Client: What is the target, and where is its site?

Consultant: It is a cupin 2 conserved barrel domain-containing protein from Actinomycetes. The site combines largely hydrophobic strands with adjoining loops. All structures and binding outcomes here are computed rather than measured.

Client: The target sequence is MSETVTRPINVTRLFTDEAGESHFVEEKLDLNEVNFAPPAPSMFLSAPAEARASVYLLCPDGYFGDFHPAPRRQIMTLLQGELEVGVSDGEKRRFLPGGSVLVEDTSGKGHSTRSIGDSLLIVTQL

My starting minibinder is MWDELLKLGIDDEDEAEEYKEVIESSDENGYLKSQGYKDIDEFLEVKIKFFKDNPDLFEFILIV

The two are predicted to dock like this:
Amino acid sequence: MSETVTRPINVTRLFTDEAGESHFVEEKLDLNEVNFAPPAPSMFLSAPAEARASVYLLCPDGYFGDFHPAPRRQIMTLLQGELEVGVSDGEKRRFLPGGSVLVEDTSGKGHSTRSIGDSLLIVTQL
Amino acid sequence: MWDELLKLGIDDEDEAEEYKEVIESSDENGYLKSQGYKDIDEFLEVKIKFFKDNPDLFEFILIV
């Protein structure tokens, strides 16, 4: 196709600034049209990313992990339950099923995680 | 104990140093205590034993 057709989605990123503080930021990601199999309808993809490993993780009710960075970038996708994720700038966010976060605080003060109820995740290390 | 742990999942010296720094920062910030470890030496001893038996899980050493 000579024209690019895209559909924007929001991606929540968790990152470390130059001072070592972690923050949430919302970024627009344009998914590009891919026509895999005409006459079937097109789909819309991000650029493929390599992944090292992925697991289902059940994080039990009451789990708390205090502040730590992630040694590698990862995607946390919440399927069931609730997670409260805190960043060092003082913001806390409550993720519900269907929520995800690209975790990129690979240095600095890191983030905290608290499970409310049993929380089921897919965690993908990049 | 650091080399023994990190060689279980990391070949590159620069990457291994980055992991060490992350784990040390996690200790300073209270994470290891939140996981029930007495100190970083206990963490290292426990994780060495665990990852010798479960090398395919090393990618998740600081999961969530």
């Amino acid at each position: 196709m000579s024209e690019t057709v895209t559909r924007p989605i929001n991606v929540t990123r968790l990152f470390t600034d130059e001072a070592g503080e972690s923050h949430f930021v919302e970024e627009k990601l344009d998914l590009n049209e891919v026509n895999f199999a005409p006459p079937a309808p097109s789909m819309f993809l991000s650029a493929p990313a390599e992944a090292r490993a992925s697991v289902y993780l059940l994080c039990p009710d009451g789990y708390f992990g205090d502040f730590h960075p992630a040694p590698r970038r990862q995607i946390m996708t919440l399927l069931q339950g609730e997670l409260e994720v805190g960043v060092s700038d003082g913001e806390k966010r409550r993720f519900l099923p269907g929520g995800s976060v690209l975790v990129e605080d690979t240095s600095g003060k890191g983030h905290s995680t608290r499970s409310i109820g049993d929380s089921l995740l897919i965690v993908t290390q990049l | 104990m650091w080399d023994e742990l990190l060689k279980l999942g990391i070949d590159d010296e620069d990457e291994a140093e980055e992991y060490k720094e992350v784990i040390e920062s996690s200790d300073e910030n209270g994470y290891l205590k939140s996981q029930g470890y007495k100190d970083i030496d206990e963490f290292l001893e426990v994780k060495i034993k665990f990852f010798k038996d479960n090398p395919d899980l090393f990618e998740f050493i600081l999961i969530v």

How do they meet?

Consultant: The binder's second and third helices lie along target residues 63 to 72, while its C-terminal tail reaches the strands. Each variant is compared with the parent sequence, meaning the best design so far.

Client: What about F60A? Binder F60 rests on target A53, S54, V55 and Q125.

Consultant: Predicted binding is much weaker, and no reliable pose emerges. A methyl group probably cannot cover the strand surface that the ring does.

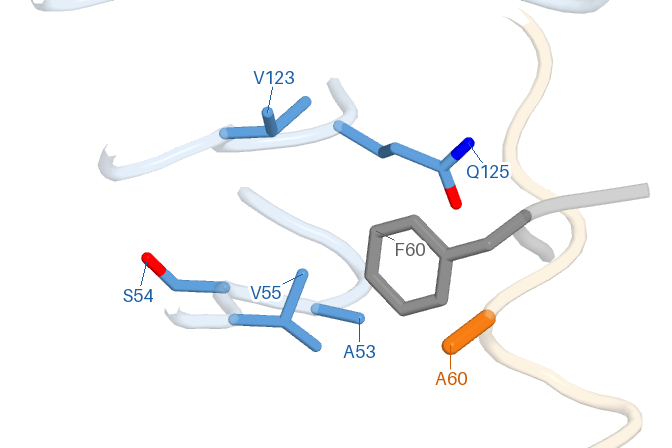
F60A beside target A53, V55 and Q125, with the old side chain gray, the new one orange and target residues blue, as in every close-up. Here and below, any dashes link polar atoms that lie close in one sampled model; the text follows the consensus of the predictions, so the two can differ.

Client: And Y19R+N29Q+V64F? Y19 touches target P71 and R72, N29 meets target F67 and K109, and V64 sits against target L57, Y63 and M76.

Consultant: The calculation strongly disfavors it and finds no convincing placement. With simultaneous substitutions, none can be singled out.

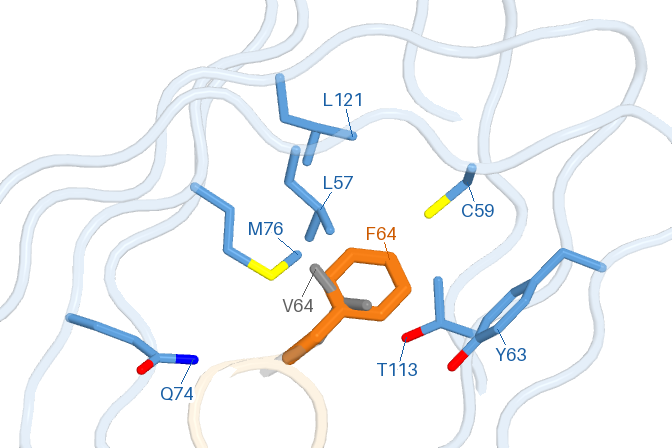
V64F near target L57, Y63 and M76.

Client: What of E59Y+F60V+L62N? E59 forms a salt bridge with target R52, F60 covers the strand around target V55, and L62 touches target P71.

Consultant: This is expected to hurt badly, leaving the pose uncertain. Reduced hydrophobic surface at 60 and 62 could contribute, though the effects are inseparable.

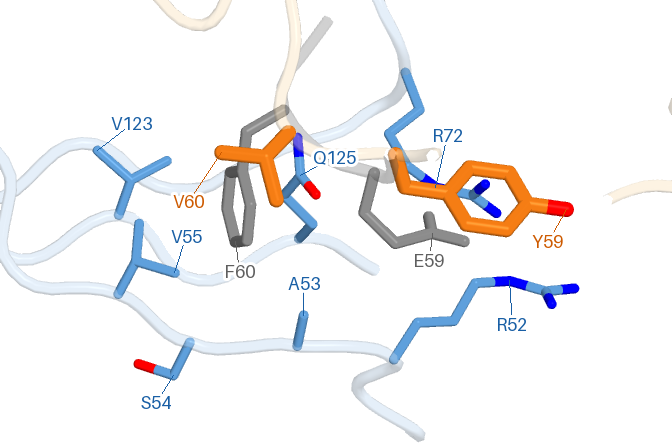
E59Y and F60V with target R52, V55 and R72.

Client: Suppose F60I alone replaces that ring over target A53, S54, V55 and Q125?

Consultant: It is predicted to bind more weakly. Isoleucine keeps a pose but reaches only target V55, and binder Y19 leaves target P71 and R72. Hydrophobicity alone seems insufficient without the ring's breadth.

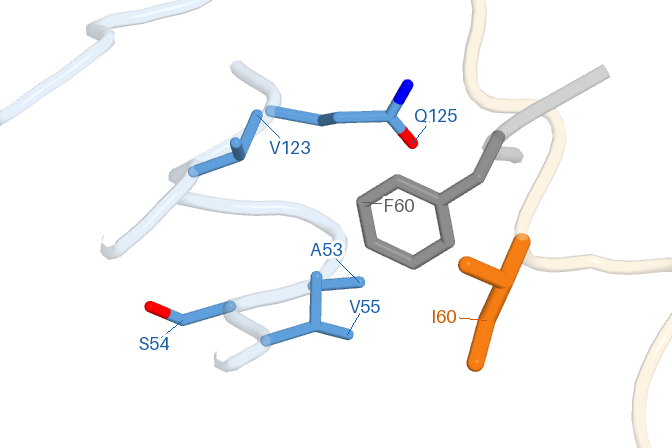
F60I beside target A53, S54, V55 and Q125.

Client: How about N29G? The asparagine touches target F67 and hydrogen bonds to the target K109 backbone.

Consultant: Predicted binding is stronger, so this becomes the parent sequence. G29 makes a backbone-to-backbone hydrogen bond with target F67, probably because having no side chain allows a closer approach. Binder I61 also gains target P71, while binder E59 loses its salt bridge.

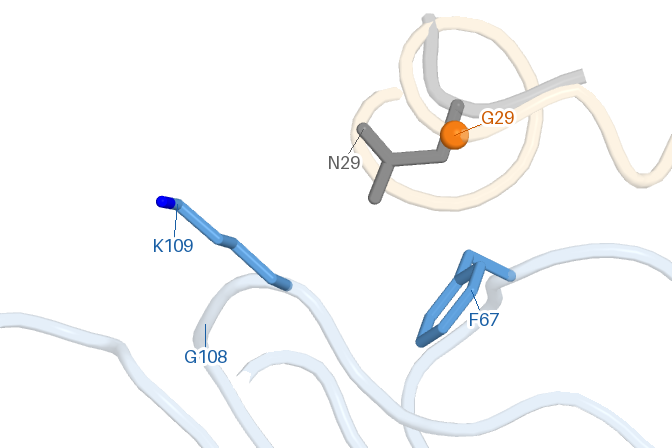
N29G with target F67, G108 and K109.

Client: Then G29I, at the glycine bonded to target F67?

Consultant: That is predicted to diminish binding sharply, with no dependable pose. A branched side chain likely blocks the backbones from meeting.

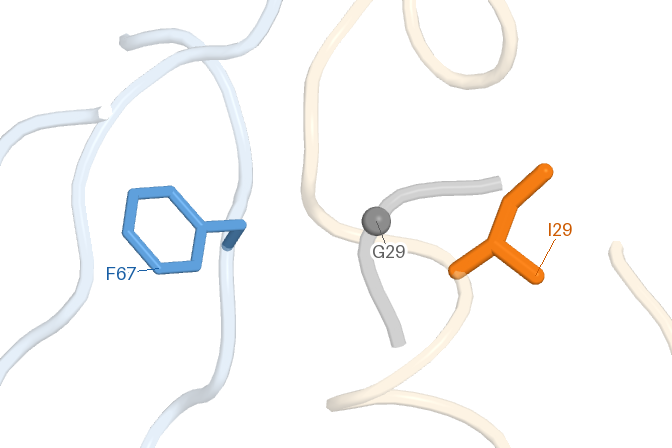
G29I overlaid on the parent pose beside target F67.

Client: What does E59Y do by itself? E59 now has no consistent target partner.

Consultant: It is expected to help, and joins N29G in the parent sequence. Y59 lies against target R72 and makes a backbone hydrogen bond to target Q125, while binder I63 gains target L57 and V123. An aromatic face suits arginine's flat, charged group and may steady the tail. The earlier combination containing E59Y therefore probably suffered from its other substitutions.

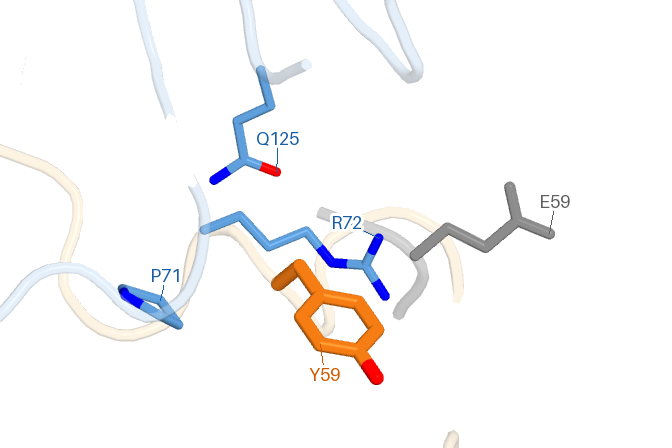
E59Y near target P71, R72 and Q125, with the old binder overlaid on the new pose.

Client: And S25V+Y59W+L62Y? These residues rest on target P69, R72 and P71, respectively.

Consultant: The variant is disfavored by the calculation. V25 adds target K109, W59 adds target P71, and Y62 adds target H68. Those contacts do not explain the decline, but they show that touching more is not necessarily better.

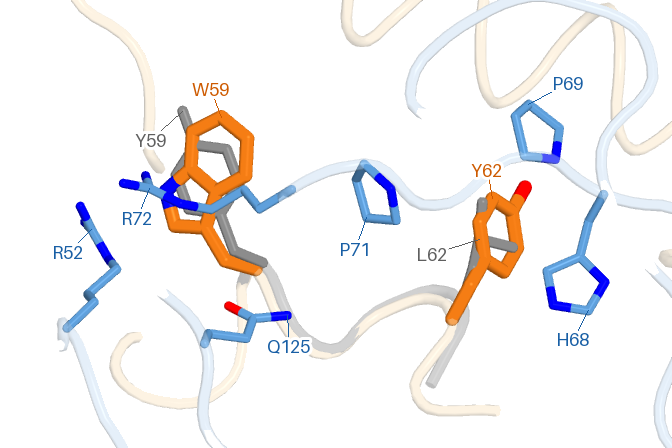
Y59W and L62Y with target H68, P71 and R72.

Client: What about V64F alone? This terminal valine nestles among target L57, Y63, M76 and T113, its backbone hydrogen bonding to target H68, H111 and T113.

Consultant: It is predicted to bind far more weakly. The ring reaches target C59, but the H111 bond disappears and binder Y59 leaves target R72. Extra bulk probably shifts the tail.

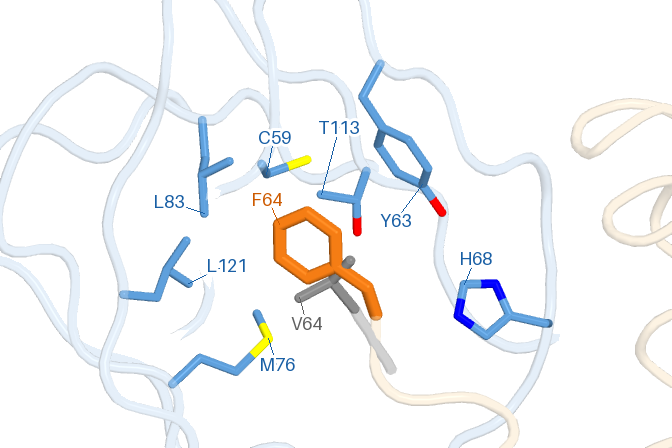
V64F among target C59, Y63, M76 and T113.

Client: And V64Y, replacing the same valine in that pocket?

Consultant: Predicted binding is again much weaker. Tyrosine keeps only target L57 and loses the backbone hydrogen bonds. Both aromatic substitutions suggest a pocket sized for a compact side chain.

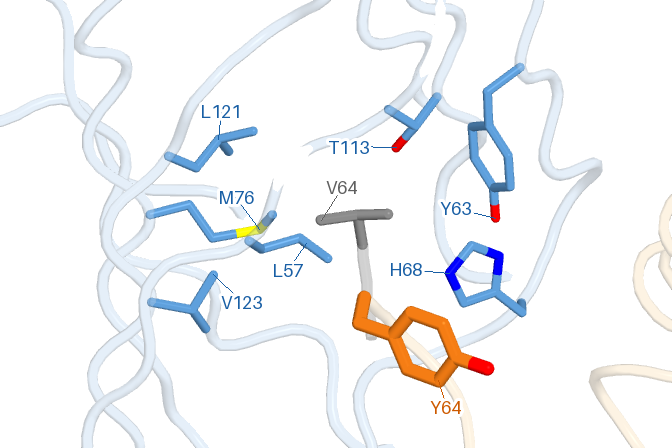
V64Y near target L57, Y63 and H68.

Client: What happens with F51I? F51, in the binder's fourth helix, makes no lasting target contact.

Consultant: Predicted binding is essentially unchanged, so the parent sequence stays. Isoleucine also remains off the interface, which probably explains the tolerance.

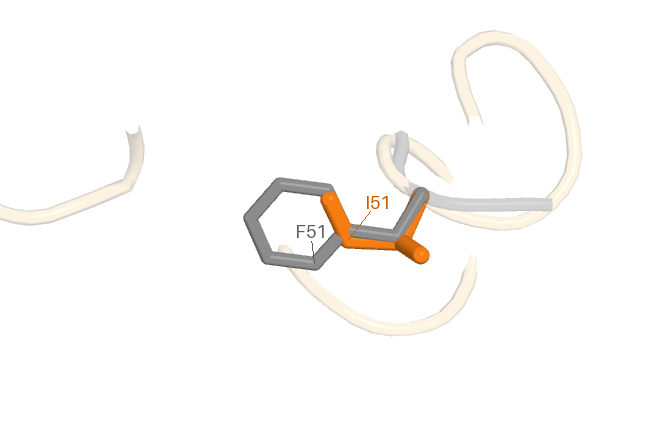
F51I, with no target residue close enough to draw.

Client: How does S34V fare? S34, in the third helix, touches target F64 and D66 and hydrogen bonds to the D66 backbone.

Consultant: It is expected to hurt considerably. Valine touches the same residues but has no hydroxyl for that bond, and binder G29 loses its bond to target F67 too. The small serine may hold this stretch close to the target loop.

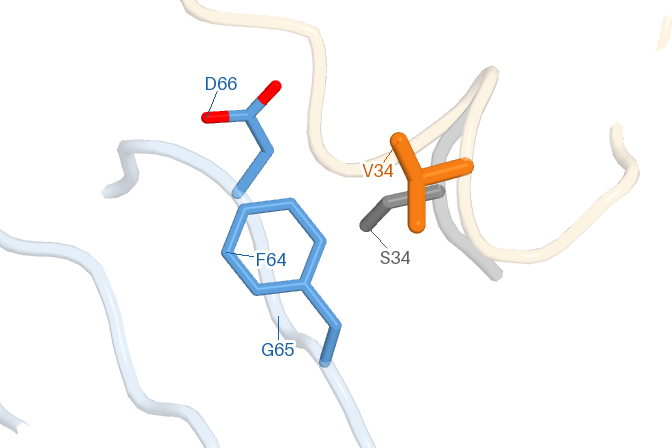
S34V beside target F64, G65 and D66.

Client: What of E15Q+S34Y+F60W? E15 only grazes target R72, S34 bonds to target D66, and F60 covers target A53, V55 and Q125.

Consultant: The calculation heavily disfavors this variant and gives no trustworthy pose. Crowding at 34 or 60 is plausible, but neither is isolated.

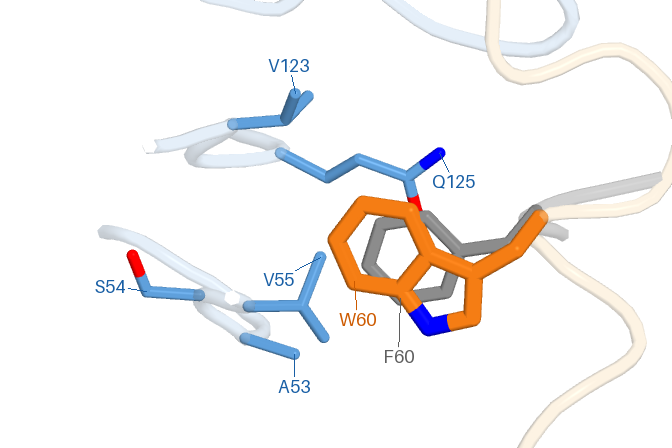
F60W near target A53, V55 and Q125.

Client: And G29Q, where the backbone pairs with target F67?

Consultant: It is predicted to diminish binding greatly. Glutamine touches target F67 and bonds to the target K109 backbone, much as asparagine does, but the pairing with F67 is gone. Those side-chain contacts seem a poor substitute for close backbone approach.

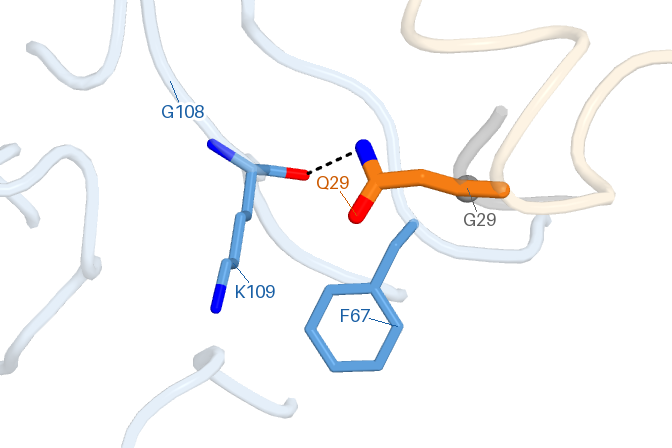
G29Q with target F67, G108 and K109.

Client: What about S34E, replacing the serine bonded to the target D66 backbone?

Consultant: Predicted binding is far weaker. Glutamate still touches target F64 and D66, but both the serine's bond and binder G29's bond vanish, as with valine. Losing the small hydroxyl side chain is the likely shared cause, and repulsion from target D66 may add to it.

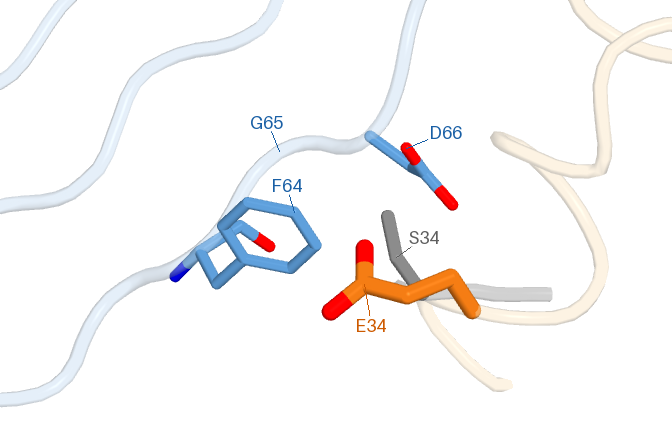
S34E beside target F64, G65 and D66.

Client: How about E15D+F60Y+L62R? E15 brushes target R72, F60 lies over target V55 and its neighbors, and L62 meets target P71.

Consultant: This is expected to hurt severely, and no clear pose results. Arginine near target R72 or a hydroxyl on the hydrophobic strand could be costly, but the cause remains unresolved.

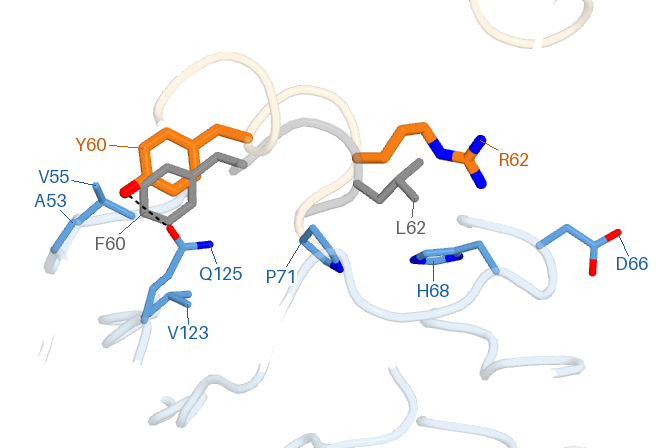
F60Y and L62R with target V55, H68 and P71.

Client: And Q35W? Q35 rests on target Y63 and hydrogen bonds to both it and the target F64 backbone.

Consultant: The variant is predicted to bind much more weakly. Tryptophan keeps the Y63 interactions but loses the F64 bond, and binder Y59 leaves target R72. Glutamine's slender amide apparently bridges these partners better than a rigid indole.

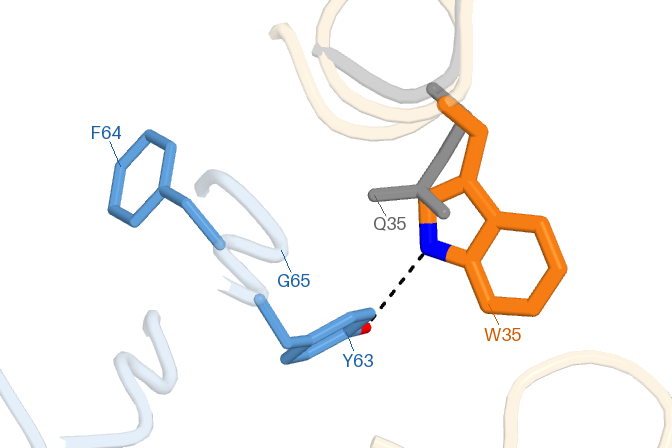
Q35W near target Y63, F64 and G65.

Client: What does Y31H do? Y31 lies along target G65, D66 and H68.

Consultant: The calculation rates it about the same, and it is not carried forward. Histidine keeps those contacts and adds hydrogen bonds to target H68 and the D66 backbone. Meanwhile, binder L62 loses target P71 and binder V64 loses target M76, perhaps offsetting the gain.

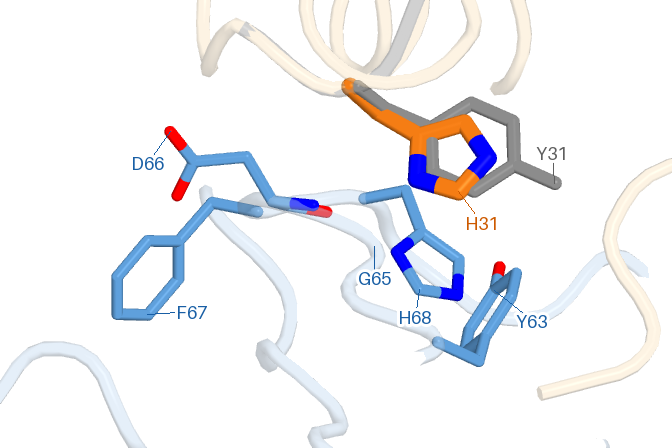
Y31H with target G65, D66 and H68.

Client: And S25A+S26A+Y59F? The serines touch target P69 and H68, respectively, and Y59 rests on target R72.

Consultant: Together they are predicted to boost binding, and all are kept. Those contacts persist, as does position 59's backbone bond to target Q125, and binder L62 gains target H68. The hydroxyls appear dispensable, and alanine may stabilize the second helix, but no single substitution can take the credit.

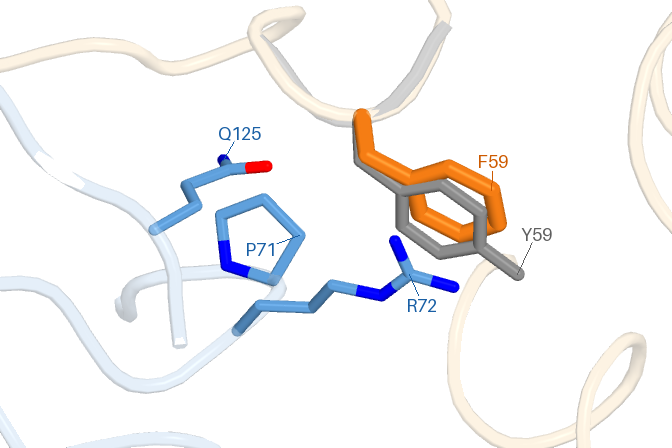
Y59F near target P71, R72 and Q125.

Client: Which design is best overall?

Consultant: The one carrying S25A+S26A+N29G+E59F relative to the start. It is predicted to bind far more tightly, with a confidently modelled interface.

Its sequence is MWDELLKLGIDDEDEAEEYKEVIEAADEGGYLKSQGYKDIDEFLEVKIKFFKDNPDLFFFILIV

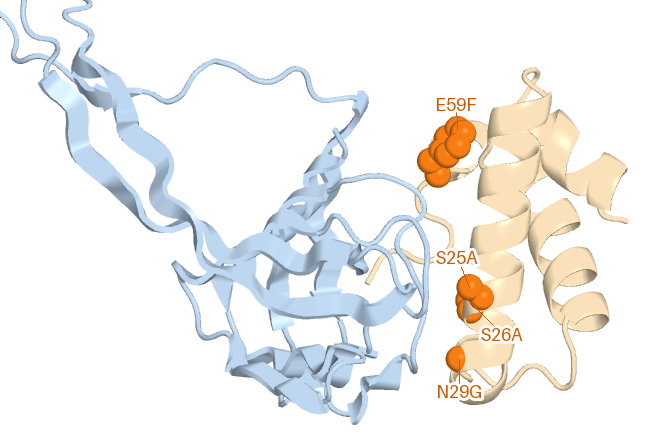
The whole final complex, with the target pale blue, the binder pale orange and side chains that differ from the start as orange spheres.

Client: So what does this target want from a binder?

Consultant: Along the target loop, the predictions favor a close fit. That means binder G29 for backbone pairing with target F67, S34 for bonding to the target D66 backbone, and Q35 for bridging target Y63 and F64. Binder position 31 accepts tyrosine or histidine, and alanines fit at 25 and 26.

In the tail, they favor phenylalanine or tyrosine at 59 against target R72, F60 over target A53, V55 and Q125, and compact V64 in the pocket by target L57, Y63 and M76. Hydrophobic binder residues 61 to 63 supply supporting contacts.

The predictions argue against adding a side chain at 29, replacing the serine at 34 with something larger, putting tryptophan at 35, shrinking 60, or placing an aromatic ring at 64.